# Tuning a minibinder against a MerR family regulator

The target is a bacterial transcriptional regulator of the MerR family: MIVSEVAKAAGVSADVVRYYSRIGLLNPGRNPDNGYREYTPQDVVRVSFIRKAKWLGFTLKDVKTILEKADSGESPCGEVRRIITERLQENQQRLDRLNEIQERMERAAESWALLSDSAPGDESICGLIDELACNEEMLDLCAAHKF

The starting binder is a helical protein of 80 residues: NEEYDKLENEIDDLIDEFFDSIDDDEEDIPEFFNMLISGAGSFAIKEFLYRKAKTSKGKEIAKKLFDALVEYKEYERARQ

The site lay near the target's N-terminus and was rich in arginine. Arg18 and Arg22 projected from a helix that also carried Asp15, Val16 and Tyr19, while Arg30, Tyr36 and Arg37 sat on neighbouring strands, with Ile2 and Ser4 close by. The binder's first helix presented a row of acidic side chains to the arginines, and its second helix laid hydrophobic residues against the target's helix.

All structures here were predicted, and every verdict on binding came from computation on them rather than from measurement. Each design was made from, and compared with, the best one so far, called the current lead.

## 1. Position 12

Mutating aspartate 12 to serine improved predicted binding. In the binder's first helix, Asp12 had packed against the target's Arg18 and Arg37 and formed a salt bridge with Arg18. Ser12 kept the packing, replaced the salt bridge with a hydrogen bond, and also bonded to Arg37 through its own backbone. A small polar residue may fit between these long side chains better than a carboxylate, even at the cost of a charge pair. This design became the current lead.

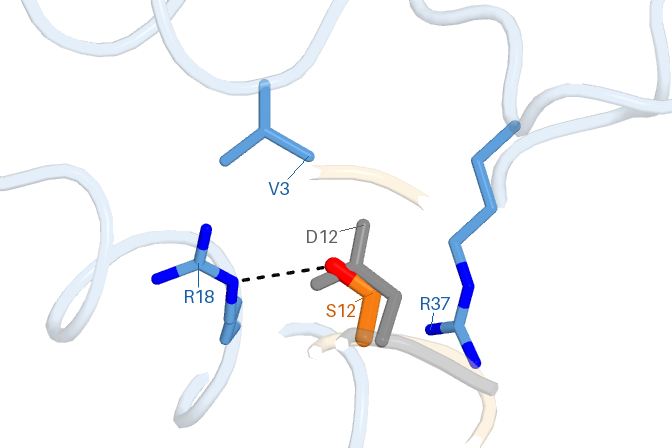
Aspartate 12 to serine beside target Val3, Arg18 and Arg37, with the old side chain gray, the new one orange and the target's residues blue. Each close-up shows one of several predicted models, with close polar atoms joined by dashes; a bond that most other predictions lack is treated as absent in the text.

## 2. Positions 8 and 11

With glutamate 8 to arginine and isoleucine 11 to lysine, predicted affinity fell steeply. Both positions in the first helix had faced the target's Arg18: Glu8 formed a salt bridge with it, besides a hydrogen bond to Ser4, and Ile11 packed against it. The new complex could not be modelled reliably. Repulsion between the added positive charges and Arg18 is a plausible cause, although neither mutation was tested alone. Both were discarded.

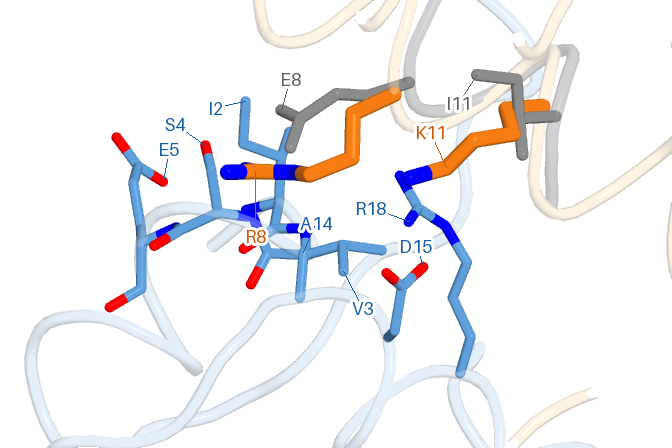
Glutamate 8 to arginine and isoleucine 11 to lysine, overlaid on the earlier pose near target Ser4, Asp15 and Arg18.

## 3. Position 29

The mutation of isoleucine 29 to aspartate was predicted to make the binder bind far more weakly. From the second helix, Ile29 had packed against the target's Tyr19 and Arg22. Asp29 formed a salt bridge with Arg22 but gave up that packing. An aromatic ring and the aliphatic stem of an arginine offer a largely nonpolar surface, and covering it was apparently worth more than another charge pair. Ile29 stayed.

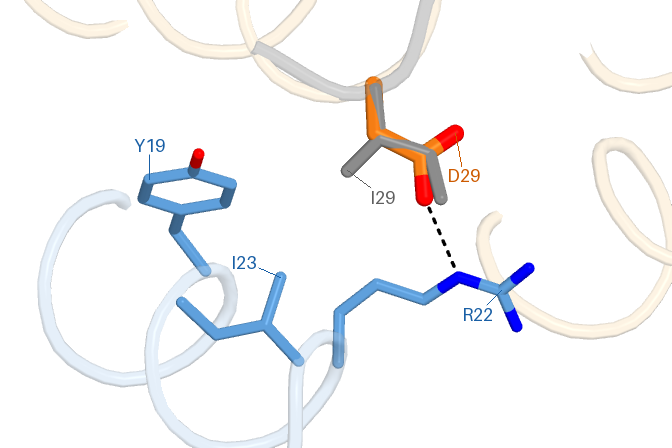
Isoleucine 29 to aspartate beside target Tyr19, Arg22 and Ile23.

## 4. Position 8

Changing glutamate 8 to methionine left predicted binding essentially unchanged. The binder lost the salt bridge to the target's Arg18 and the hydrogen bond to Ser4. In exchange, Met8 packed against Val3 and Ser4, and its backbone hydrogen-bonded to Arg18. The trade seems to have been even, showing that the model did not require a negative charge here. The current lead was retained.

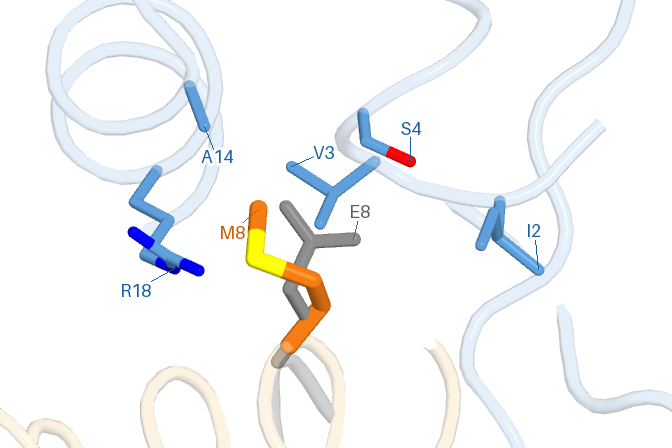
Glutamate 8 to methionine beside target Val3, Ser4 and Arg18.

## 5. Position 16

Predicted affinity was much lower after mutating aspartate 16 to isoleucine. Asp16, in the first helix, had formed salt bridges with the target's Arg22 and Arg37, linking the helical and strand portions of the site, and its backbone also bonded to Arg22. No dependable binding arrangement emerged for the mutant. Isoleucine cannot pair with either charge, which suggests that this carboxylate was an anchor. The mutation was dropped.

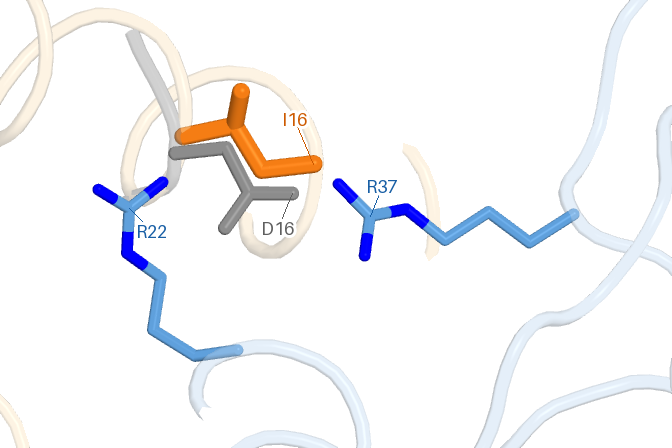
Aspartate 16 to isoleucine, overlaid on the earlier pose beside target Arg22 and Arg37.

## 6. Positions 9 and 37

Together, asparagine 9 to glycine and isoleucine 37 to leucine greatly reduced predicted binding. The binder's Asn9 had packed on the target's Tyr36 and hydrogen-bonded to the backbone of Arg37, while Ile37, in the second helix, had rested on Asp15 and Val16. The mutant's placement on the target was uncertain. Glycine removes the side chain and tends to destabilize helices, making it the likelier cause, but leucine's different branching could also have mattered. Neither mutation was kept.

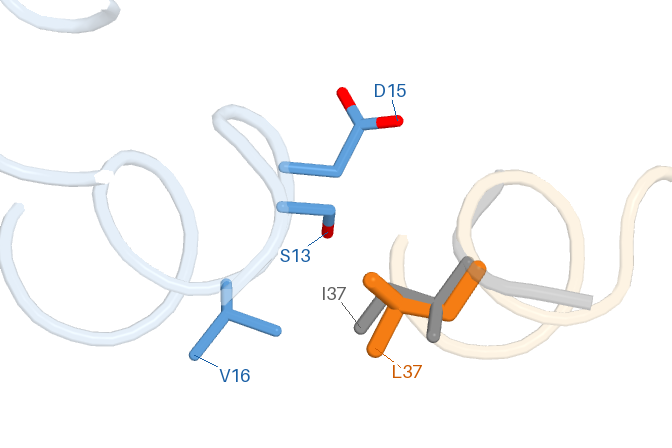
Isoleucine 37 to leucine, overlaid on the earlier pose near target Ser13, Asp15 and Val16.

## 7. Positions 5, 6 and 11

A design combining aspartate 5 to glutamate, lysine 6 to valine and isoleucine 11 to aspartate was expected to reduce affinity severely. These first-helix residues had packed against the target's Ile2, Tyr36 and Arg18, respectively. Without a trustworthy model of the new complex, the cause remained open. Valine has less reach than lysine, and aspartate is a poor substitute for a hydrophobic surface, so lost packing may have contributed. The current lead stood.

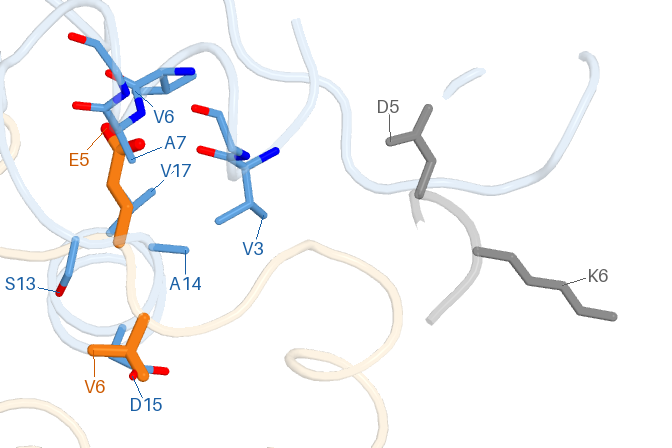
Aspartate 5 to glutamate and lysine 6 to valine, overlaid on the earlier pose near target Ser4, Lys8 and Asp15.

## 8. Positions 8, 11 and 23

Predicted affinity rose with glutamate 8 to serine, isoleucine 11 to valine and aspartate 23 to glycine. Ser8 hydrogen-bonded to the target's Arg18 through both side chain and backbone, replacing the glutamate's salt bridge and its contacts with Ser4. Val11 still packed on Arg18, and loop position 23 had no consistent target contact before or after.

The binder's fourth helix also joined in: Tyr72 packed against and hydrogen-bonded to Arg18, and Lys73 paired with the target's Asp15, although Lys6 lost its packing on Tyr36. Smaller residues around Arg18 may have allowed this approach, but no mutation could be credited individually. All three entered the current lead.

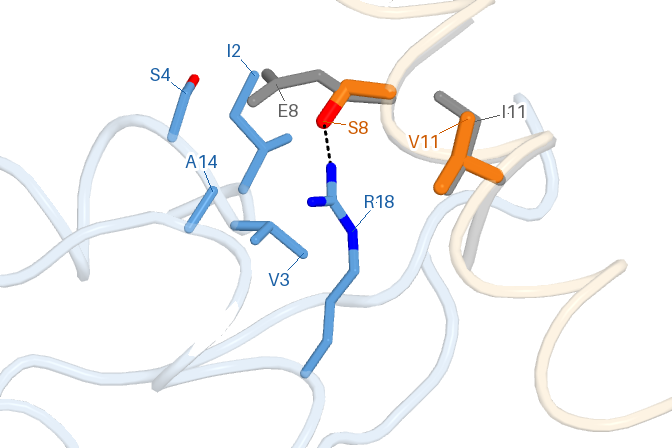
Glutamate 8 to serine and isoleucine 11 to valine near target Val3, Ser4 and Arg18.

## 9. Position 20

Mutating aspartate 20 to tyrosine lowered predicted affinity. Asp20, late in the first helix, had formed a salt bridge with the target's Arg22, whereas Tyr20 found no lasting partner. The bond from the binder's Asp16 backbone to Arg22 disappeared too, as did the pairing of Lys73 with the target's Asp15. Charge seems to have served this position better than aromatic bulk, and Asp20 was retained.

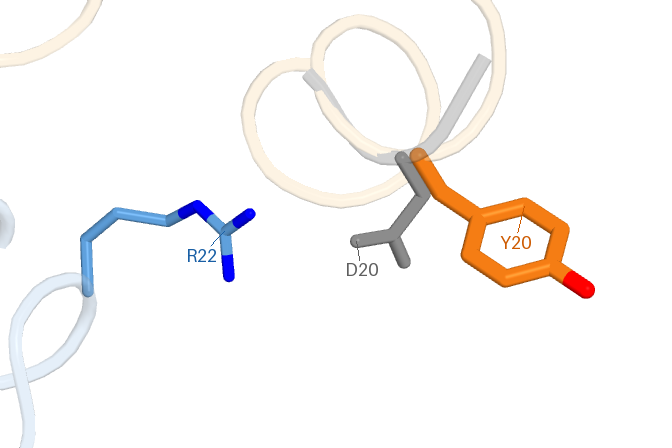
Aspartate 20 to tyrosine beside target Arg22.

## 10. Position 1

Asparagine 1 to serine made no appreciable difference to predicted binding. Neither residue at the binder's N-terminus engaged the target consistently. Lys6 regained its packing on the target's Tyr36, without evident benefit, and the mutation was not adopted.

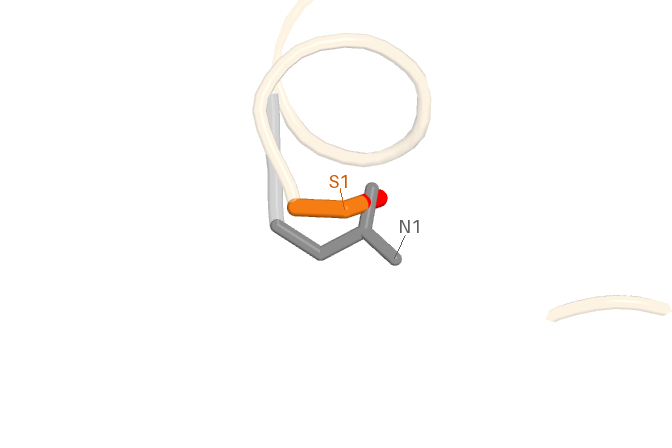
Asparagine 1 to serine, with no target residue close enough to draw.

## 11. Positions 5, 11 and 29

The design with aspartate 5 to leucine, valine 11 to leucine and isoleucine 29 to tyrosine was predicted to bind much more weakly. Each position kept its target partners: Leu5 packed on Ile2, Leu11 on Arg18, and Tyr29 on Tyr19 and Arg22.

The differences lay elsewhere. The binder's Phe33 moved off Arg18 and Arg22 and onto Asp15 and Val16, and Ile37 lost contact with Asp15, while Asp24 gained a salt bridge to Arg22. The bulkier side chains may have displaced the second helix, though their separate effects were unknown. None was carried forward.

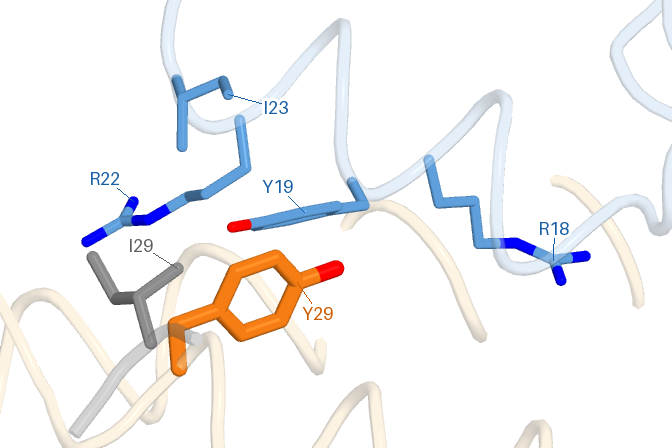
Isoleucine 29 to tyrosine beside target Arg18, Tyr19, Arg22 and Ile23.

## 12. Positions 4 and 19

Predicted affinity held about level with tyrosine 4 to phenylalanine and phenylalanine 19 to valine, both in the first helix. Either ring at position 4 only grazed the target's Ser4. Val19 packed on Arg22, which Phe19 had merely brushed, and the binder's Ile37 reached the target's Tyr19. However, Ile29 lost its packing on Tyr19 and Arg22, and Asp16 lost its backbone bond to Arg22. Gains and losses may have cancelled, and the current lead stayed in place.

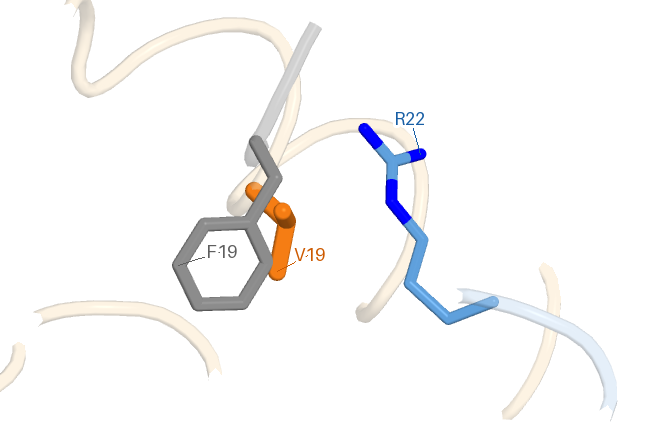
Phenylalanine 19 to valine beside target Arg22.

## 13. Position 71

After mutating glutamate 71 to leucine, predicted binding was about the same. Although next to Tyr72 in the fourth helix, this position made no persistent target contact with either side chain. The binder's Lys6 again settled onto the target's Tyr36 without a clear gain. Glu71 was kept.

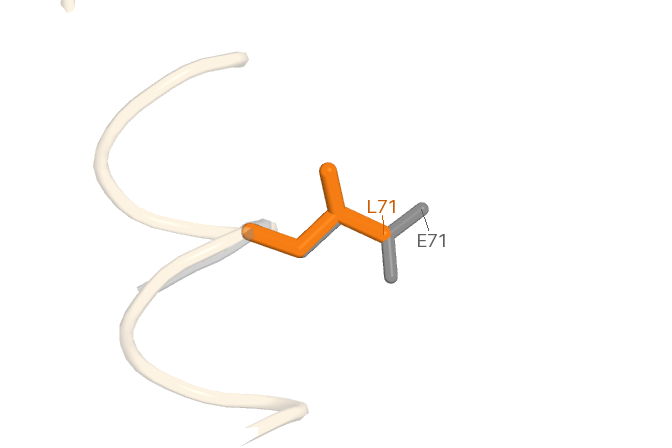
Glutamate 71 to leucine, with no target residue near enough to appear.

## 14. Positions 72 and 73

The pair tyrosine 72 to glutamate and lysine 73 to arginine was expected to enhance affinity. Glu72 replaced the tyrosine's packing and hydrogen bond with a salt bridge to the target's Arg18, despite lying near the like-charged Asp15. Arg73 did not maintain the lysine's salt bridge with Asp15, and the binder's Asp16 lost its backbone bond to Arg22.

The new charge pair may have outweighed these costs, but the contacts alone did not settle the matter, and the mutations were never separated. Both joined the current lead.

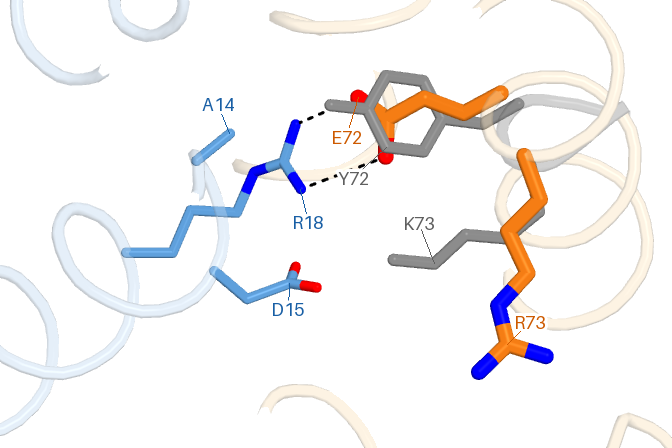
Tyrosine 72 to glutamate and lysine 73 to arginine near target Ala14, Asp15 and Arg18.

## 15. Position 43

Phenylalanine 43 to aspartate left predicted affinity effectively unaltered. This position in the third helix had no regular contact with the target in either form, which probably explains why so drastic a chemical change mattered so little. The result did not establish whether the binder's own stability would suffer. Phe43 was retained.

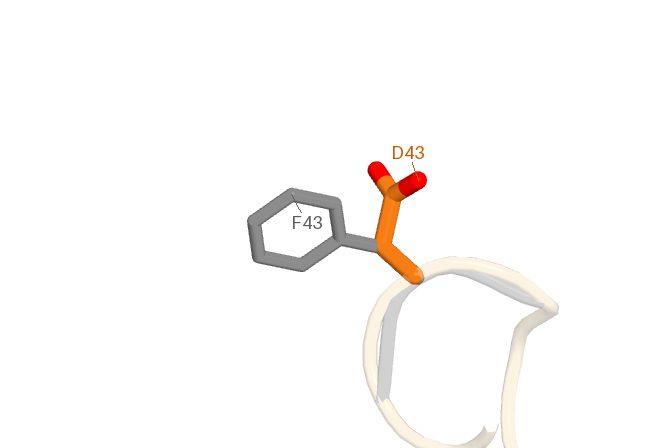
Phenylalanine 43 to aspartate, with no target residue within drawing range.

## 16. Positions 1, 4 and 38

With asparagine 1 to serine, tyrosine 4 to phenylalanine and serine 38 to glycine, predicted binding was again roughly unchanged. Position 1 and position 38, in the second helix, remained without stable target partners. Tyr4 had packed on the target's Ser4, which Phe4 only skimmed, while the binder's Asp16 recovered its backbone bond to Arg22. These small adjustments were not carried forward.

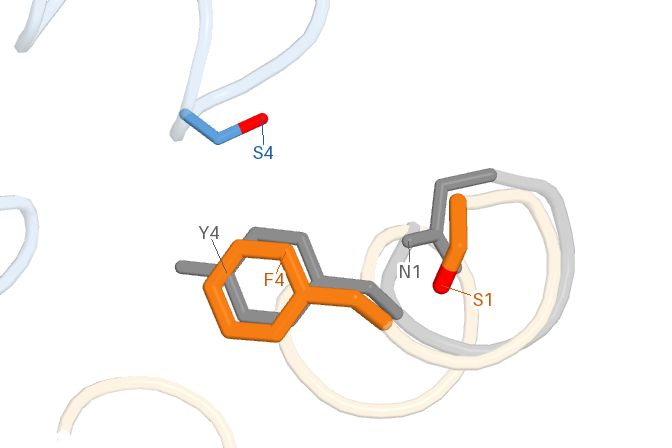
Tyrosine 4 to phenylalanine and asparagine 1 to serine, with target Ser4 drawn.

## The resulting binder

The best design overall was design 14: NEEYDKLSNEVSDLIDEFFDSIGDDEEDIPEFFNMLISGAGSFAIKEFLYRKAKTSKGKEIAKKLFDALVEEREYERARQ

It differed from the start by Ser8, Val11, Ser12, Gly23, Glu72 and Arg73. Its predicted affinity was much higher, and its interface was modelled with confidence.

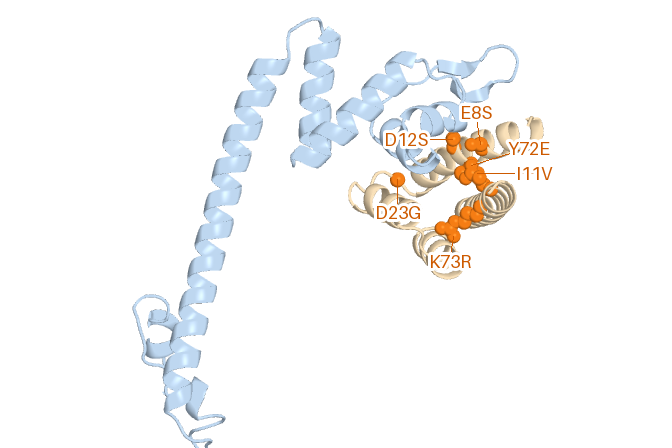
The whole final complex, with the target pale blue, the binder pale orange and the side chains that differ from the start as orange spheres.

## What this target wants from a binder

The predictions favored a different treatment for each arginine. Around the target's Arg18, the best design used small hydrogen-bonding residues at binder positions 8 and 12, a compact hydrophobic residue at 11, and a carboxylate at 72. Of these, only Ser12 showed its benefit in isolation. Toward Arg22 and Arg37, the predictions favored aspartates at 16 and 20. Asp13, which paired with Arg30 and Arg37, and Asn9, which met Tyr36 and the Arg37 backbone, completed the polar face, though neither was varied alone.

The second helix supplied the nonpolar face, with Ile29, Phe33, Leu36 and Ile37 covering the target's helix from Asp15 to Arg22. The models argued against a negative charge at 29 and against replacing the acids at 16 or 20 with hydrophobic residues. More tentatively, since these came in combinations, they disfavored positive charge at 8 and 11, glycine at 9, and extra bulk at 11 and 29. Mutations at positions 1, 4, 38, 43 and 71 offered no clear predicted gain.